Side-chain replacements in a minibinder against a PTS EIIB type-2 domain

The surface covered by the binder ran from a glycine-rich loop of the target, across a ridge of exposed methionine and aromatic side chains, to a leucine at its far edge, with a glutamate and a lysine on the rim. It belonged to a PTS EIIB type-2 domain-containing protein from Eubacteriales. The binder, a 75-residue helical minibinder, lay against it with its second and third helices. Every complex described here was a computed model, and every binding outcome a prediction drawn from such models rather than a measurement.

Target sequence: MIMKKLKVIIACGSGAVTSTMCSGIVKEIAENNGISAEVTTCSIMEFESQHQSYDVKFTTMGYKFPEEEKYAMNIFPLITGLNAAACKEKIAQMLINAAQEK

Starting binder sequence: SLLNDPEVRRVLDELLREIEEAEKLPSKKEFSAALERINMKYVRETKGMSDAKKEVILNRVLDAQYEAFRKKLNQ

The predicted pose of the binder on its target:
């Protein structure tokens, strides 16, 4: 059986700790919801050129998405702790919705 | 307005200045790394502030980061 994978990209900084933390949390949320996800991290400059080939797009710094981007959000609250639980709930819902549409 | 709060102004102004300096860095790699350091400085410098103060600072920092990013793309 071939399961469709959700392609997720995260614009993280260059620090290994924040990259690992963000991708780990997103992977855990996907696993907890039965979603097969391939998570890629990159710099904001790489993100600008590459994100259009991904299903779900997250940033950890300031970036504004066009209105038509349905599966895109800032996830810096995972690092700050400010509303982190609400952020995780939004990530989960976005991954679920994107997986259903794919 | 929380934007006029002295504690908020001190941290916000410092972070905005650092974003402006990051824009001047010679490479896109250095710019990206600087934004990460600025993010972590935000976390450290706002520790202990109310959630309302943290949010006001963050919204302005995120906006400024995007503007710096756009200018960096045009270099």
């Amino acid at each position: 059986m071939i399961m469709k994978k959700l392609k997720v990209i995260i614009a993280c900084g260059s620090g290994a700790v924040t990259s690992t933390m963000c991708s780990g949390i997103v992977k855990e949320i996907a696993e907890n919801n039965g979603i097969s996800a391939e998570v890629t991290t990159c710099s904001i400059m790489e993100f600008e050129s590459q994100h259009q080939s991904y299903d779900v797009k997250f940033t950890t710094m300031g970036y504004k998405f066009p209105e038509e981007e349905k599966y895109a959000m800032n996830i810096f609250p995972l690092i700050t702790g400010l509303n982190a639980a609400a952020c995780k709930e939004k990530i989960a819902q976005m991954l679920i919705n994107a997986a259903q549409e794919k | 307005s929380l934007l006029n709060d002295p504690e908020v102004r001190r941290v916000l102004d410092e972070l905005l200045r650092e974003i402006e300096e990051a824009e001047k860095l010679p490479s896109k790699k250095e710019f990206s790394a600087a934004l990460e350091r600025i993010n972590m400085k935000y976390v450290r410098e706002t520790k202990g502030m109310s959630d309302a103060k943290k949010e006001v600072i963050l919204n302005r920092v995120l906006d400024a980061q995007y503007e710096a990013f756009r200018k960096k793309l045009n270099q």

Each mutant was built from and compared with the reference, meaning the best design up to that point, initially the starting binder.

The first mutant combined Glu36 to Lys, Glu55 to Val and Leu73 to Arg, and its predicted affinity was far lower. Glu36, on the binder's second helix, had hydrogen-bonded to target Thr18 and to the backbone of Ser14 and Gly15 in the glycine-rich loop. Lysine merely rested against that loop, plausibly because backbone amides welcome a carboxylate but not a cation. On the third helix, Val55 still touched target Leu82, and Arg73 added a salt bridge to target Glu48. The lost loop bonds were the likeliest cause, although no replacement was isolated.

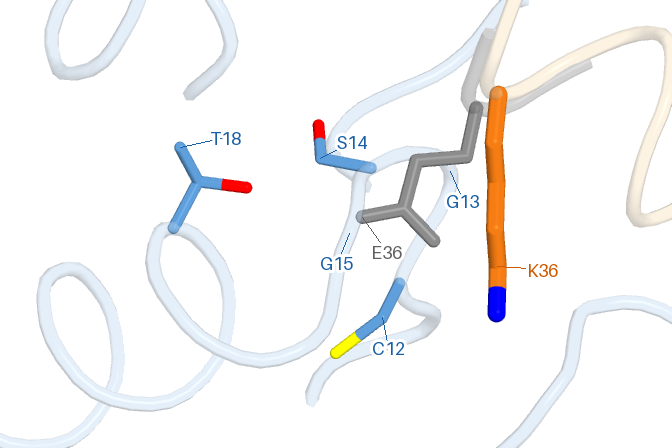
Glu36 to Lys beside target Gly13, Ser14, Gly15 and Thr18, with the old side chain gray, the new one orange and target residues blue. Here and below, any dashes link polar atoms that lie close in one sampled model; a bond that most other predictions lack is treated as absent in the text.

Ser32 to Asp, on the second helix, came out ahead in the prediction. The serine had only grazed target Ser43, Ile44 and Met45, whereas aspartate hydrogen-bonded to Ser43 and the backbone of Met45. A target helix begins there, and the free amides at such a site generally suit a short, negatively charged side chain. Asp32 was carried into the new reference.

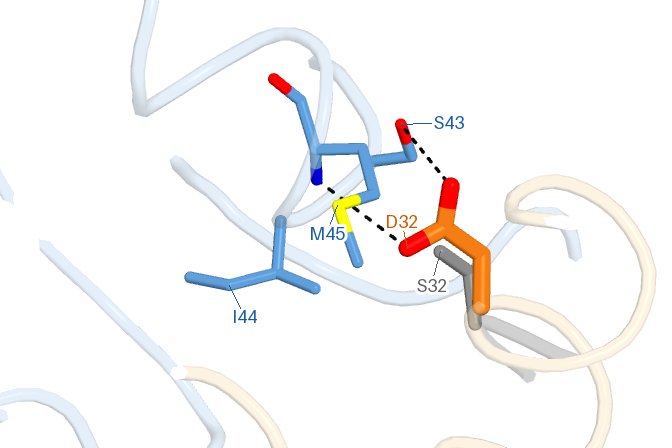
Ser32 to Asp beside target Ser43, Ile44 and Met45.

Together, Lys28 to Gln, Asp32 to Glu and Leu62 to His were predicted to impair binding. Gln28 stayed against target Met45, and the longer Glu32 reached the backbone of target Ile44 and Met45 but gave up the bond to Ser43. His62, on the third helix, gained a hydrogen bond to target Asn74 and contact with Phe76. Meanwhile, binder Phe31 and Phe69 both left Met45, so poorer packing may have outweighed the new polar contacts.

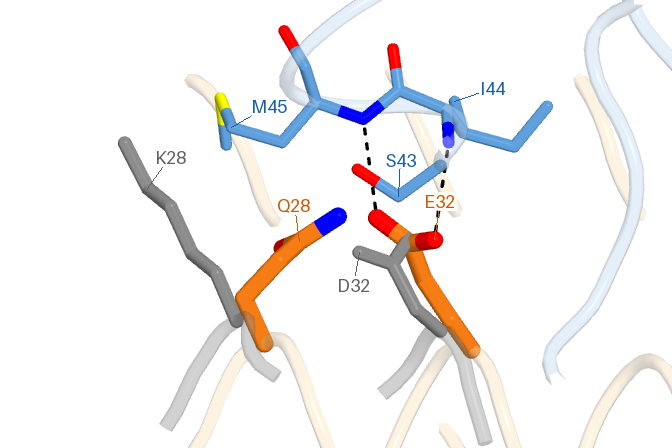
Asp32 to Glu and Lys28 to Gln near target Ser43, Ile44 and Met45.

A mutant carrying Asp32 to Glu, Leu58 to Ile and Gln65 to Trp came out far behind in the prediction. Glu32 again missed target Ser43, while Ile58 remained on target Phe76. Trp65 spread over target Ile44, Met61, Gly62 and Tyr63 but sacrificed glutamine's hydrogen bond to the Gly62 backbone. Binder Asn39 also lost its bond to the backbone of target Thr60. Added bulk apparently did not repay these polar losses.

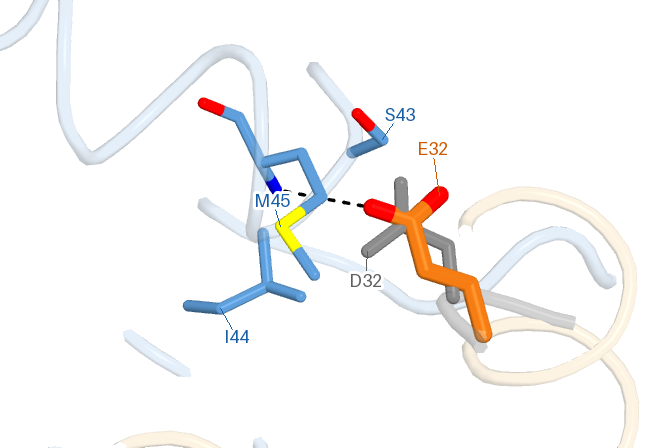
Asp32 to Glu with target Ser43, Ile44 and Met45.

With Glu36 to Pro alone, predicted affinity was lower. Proline touched target Gly13 and Gly15 but made none of glutamate's hydrogen bonds to Ser14, Gly15 and Thr18. This supported a role for the carboxylate at the loop, although proline could also have strained the binder's helix.

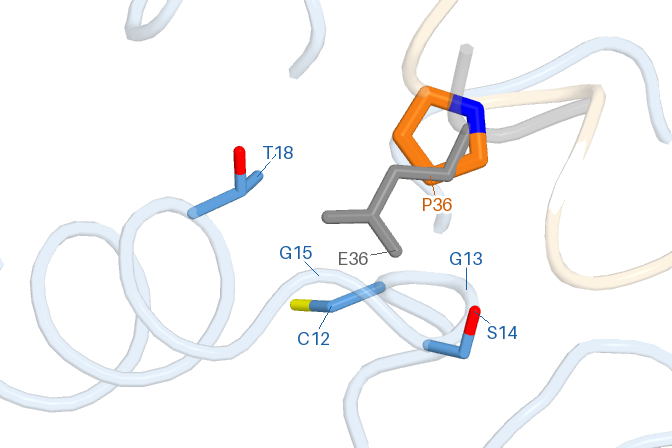
Glu36 to Pro facing target Gly13, Ser14, Gly15 and Thr18.

The replacements Asp32 to Ile, Ala33 to Leu and Glu36 to Tyr were predicted to impair binding severely. Both acids had been hydrogen-bonded to the target, while Ala33 had only brushed target Ser14. The mutant could not be placed reliably on the target, so its contacts were unknown. Bulky, largely nonpolar groups would presumably be poor partners for the backbone amides that the acids had engaged.

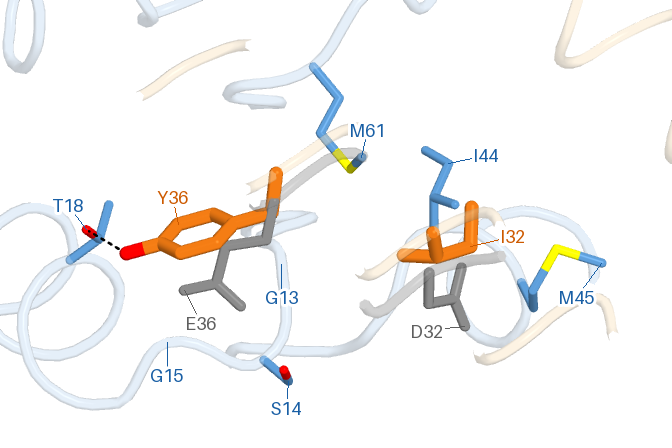
Glu36 to Tyr and Asp32 to Ile with target Gly13, Ser14, Gly15, Ile44 and Met45.

Predicted affinity was higher for the combination of Val43 to Ile, Leu62 to Phe and Phe69 to Leu. Ile43, on the second helix, kept contact with target Thr80 and reached Phe76. Phe62 retained target Met61 and Gly62 and extended to Asn74 and Phe76. The smaller Leu69 held only target Tyr63, releasing Ile44, Met45 and Glu48, while binder Leu35 and Leu73 picked up Met61 and Met45, respectively. Fuller nonpolar packing around Phe76 was a reasonable explanation, though the credit could not be divided. All three replacements joined Asp32 in the reference.

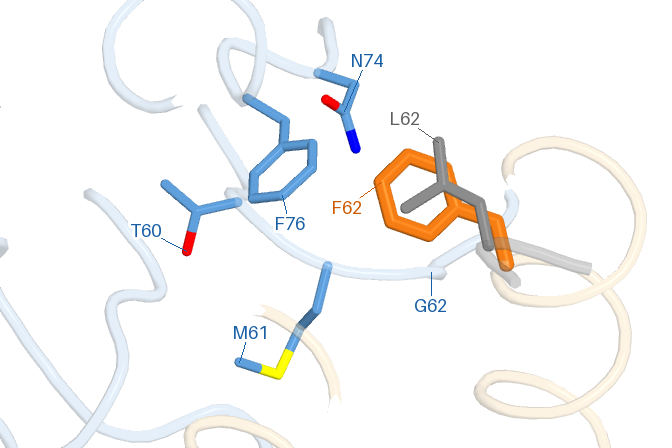
Leu62 to Phe among target Met61, Gly62, Asn74 and Phe76.

Glu36 to Asp left predicted affinity essentially unchanged. The shorter acid still touched target Gly13 and hydrogen-bonded to Ser14, but lost the bonds to the Ser14 and Gly15 backbone. A negative charge near the loop may therefore have mattered more than the exact bonding pattern. The reference kept Glu36.

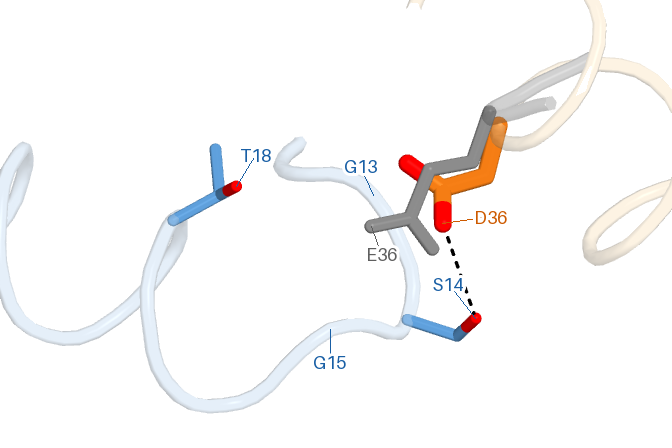
Glu36 to Asp beside target Gly13, Ser14, Gly15 and Thr18.

When Glu36 to Asp was accompanied by Phe62 to Val and Tyr66 to Gln, the mutant fell far behind in the prediction. No dependable model of the complex emerged. Since Asp36 had been tolerated alone, suspicion fell on the removal of two aromatic rings from the third helix: Phe62 had covered the target from Met61 across to Phe76, and Tyr66 had lain against target Tyr63 and Lys64.

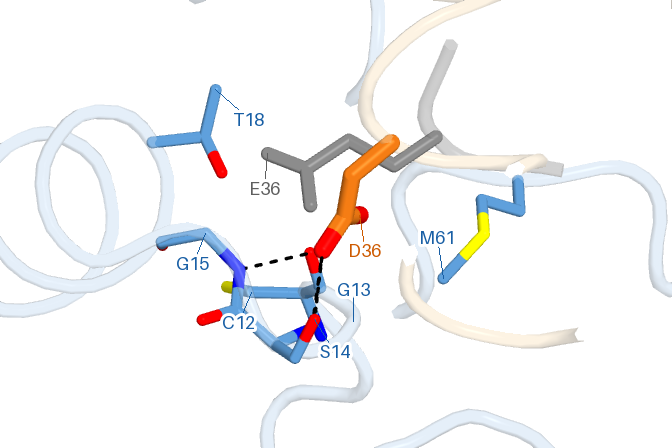
Glu36 to Asp with target Cys12, Gly13, Ser14, Gly15 and Met61.

Asp32 to Ser, Asn39 to Gln and Phe62 to Leu gave a much lower predicted affinity. Ser32 lost the hydrogen bonds to target Ser43 and Met45, and Leu62 no longer reached target Asn74 or Phe76. Gln39 preserved the bond to the target's Thr60 backbone and added contact with Met61. The visible losses thus lay mainly with the two returns to starting residues, but a cost from the longer amide could not be excluded.

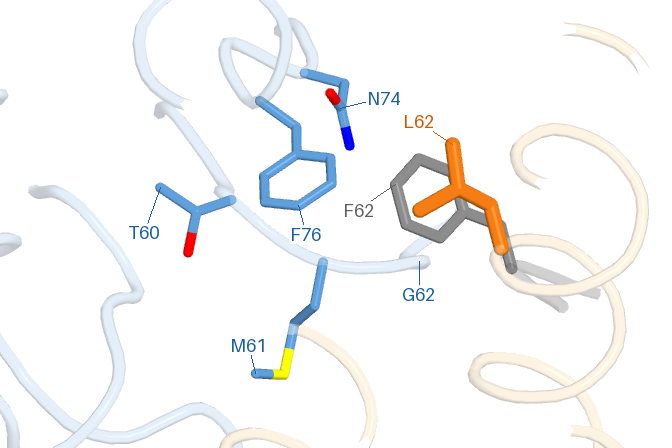
Phe62 to Leu among target Met61, Gly62, Asn74 and Phe76.

Asp51 to Glu, early in the third helix, came out level with the reference in the prediction. Aspartate had rested on target Leu82, whereas glutamate only skimmed Leu82 and Asn83. This peripheral contact seemed to contribute little, and the replacement was not retained.

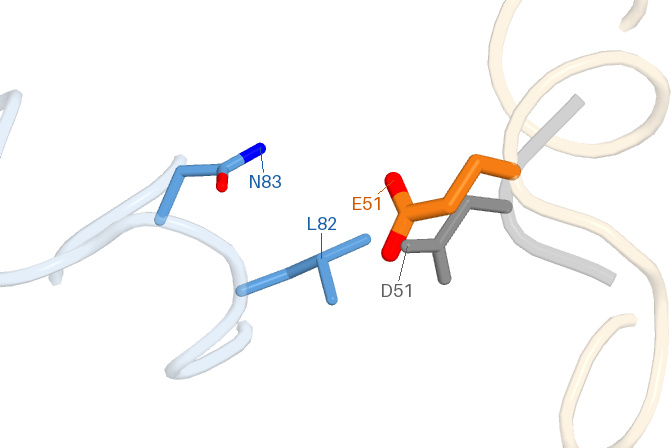
Asp51 to Glu near target Leu82 and Asn83.

Binding was predicted to be greatly impaired by Tyr42 to Leu, Ile43 to Thr and Tyr66 to Gln. Leu42 still met target Phe76, but the smaller, more polar Thr43 scarcely reached it and lost Thr80. Gln66 kept tyrosine's partners, target Tyr63 and Lys64, and even bonded to the Lys64 backbone, yet the salt bridge from binder Asp63 to Lys64 disappeared. Binder Asn39 also left Phe76. All three replacements reduced the nonpolar surface on offer, which probably thinned the packing even where contacts survived.

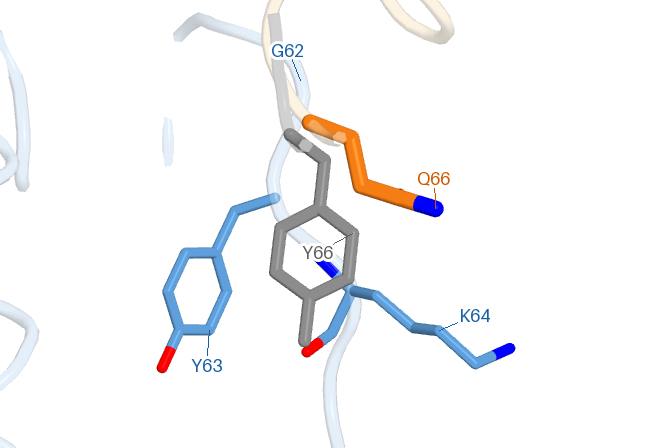
Tyr66 to Gln beside target Gly62, Tyr63 and Lys64.

The single replacement Asn39 to Asp made predicted affinity far lower. This second-helix residue stayed against target Phe76 but lost its hydrogen bond to the Thr60 backbone. Asparagine can donate a hydrogen bond to a backbone carbonyl, whereas aspartate, though nearly identical in shape, ordinarily cannot. The replacement probably also stranded a charge in nonpolar surroundings.

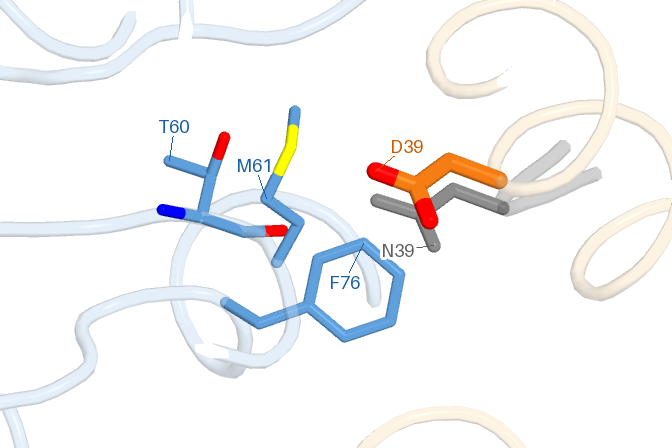
Asn39 to Asp with target Thr60, Met61 and Phe76.

Leu35 to Ser, Leu58 to Phe and Lys72 to Glu together finished far behind the reference in the prediction. Each position kept its target partner, Met61, Phe76 and Met45 respectively, so those contacts did not explain the result. Binder Phe62, however, left Phe76 for target Tyr63 and Lys64. The larger Phe58 may have displaced it, and serine would have covered Met61 less well than leucine.

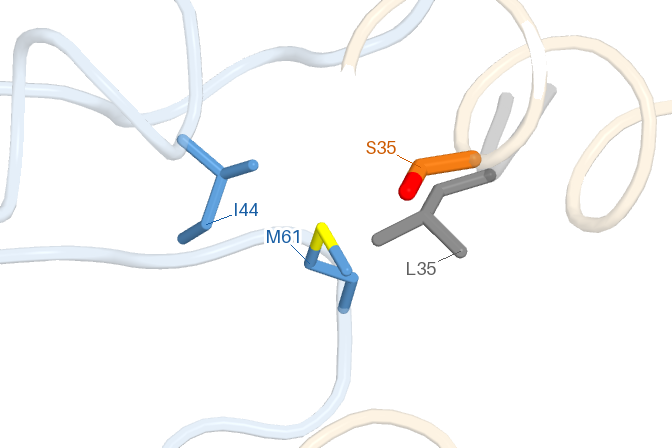
Leu35 to Ser near target Ile44 and Met61.

Leu73 to His made no appreciable difference to predicted binding. At the end of the third helix, histidine touched target Met45 and Glu48 just as leucine had, suggesting that this rim position accepted either chemistry. Leu73 remained in the reference.

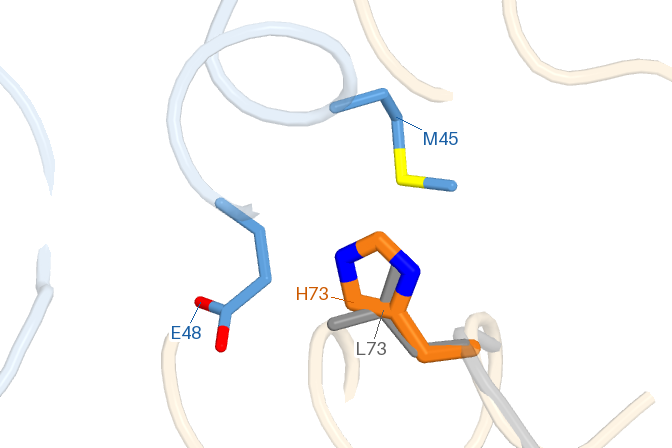
Leu73 to His beside target Met45 and Glu48.

Glu23 to Val, Asp32 to Ser and Glu36 to Asp were jointly predicted to improve binding. Val23, on the first helix, had no persistent target contact, like the glutamate before it. Ser32 left target Ser43 and Met45 and hydrogen-bonded to the Gly13 backbone. Asp36 bonded to the backbone of target Gly13 and Ser14 and to the Ser14 side chain, and touched Val17. Asp36 alone had been neutral, and serine had trailed aspartate at position 32 alongside Glu36, so the two short residues may have cooperated at the loop. An indirect effect of Val23 remained possible. All three were kept.

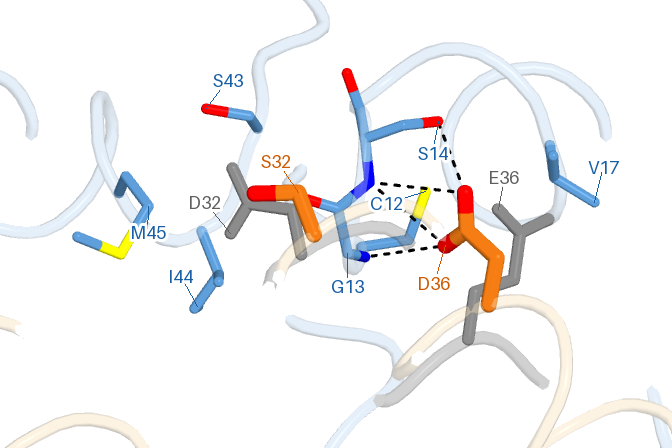
Glu36 to Asp and Asp32 to Ser with target Gly13, Ser14, Val17, Ser43 and Met45.

This mutant was the best design overall, with a confidently modelled interface and a predicted affinity far higher than that of the starting binder. It carried Glu23 to Val, Glu36 to Asp, Val43 to Ile, Leu62 to Phe and Phe69 to Leu, position 32 having returned to serine.

Final binder sequence: SLLNDPEVRRVLDELLREIEEAVKLPSKKEFSAALDRINMKYIRETKGMSDAKKEVILNRVFDAQYEALRKKLNQ

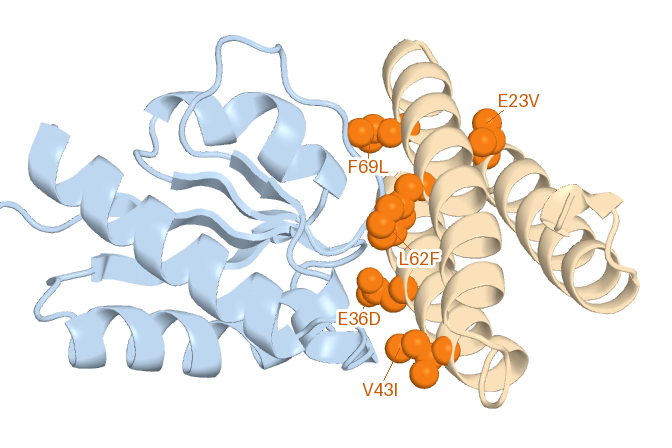
The whole final complex, with the target pale blue, the binder pale orange and side chains that differ from the start shown as orange spheres.

The predictions favored a binder that paired hydrogen bonds to the target's backbone with broad nonpolar packing. At binder position 36 they favored an acid facing the glycine-rich loop, and at position 39 an asparagine bonding to target Thr60. Position 32 did best with a short polar residue matched to its neighbor, aspartate alongside Glu36 or serine in the design bearing Asp36 and Val23. The favored packing, inferred from combined replacements, placed binder Tyr42, Ile43, Leu58 and Phe62 around target Phe76, Leu35 on target Met61, and Tyr66 against target Tyr63 and Lys64, with Gln65 bonding to target Gly62. Rim positions 51 and 73 tolerated the single replacements tried. The predictions argued most directly against aspartate at 39 and proline at 36. Less directly, they disfavored lysine or tyrosine at 36, longer or nonpolar residues at 32, extra bulk at 58 or 65, and smaller or more polar side chains at 35, 42, 43, 62 and 66.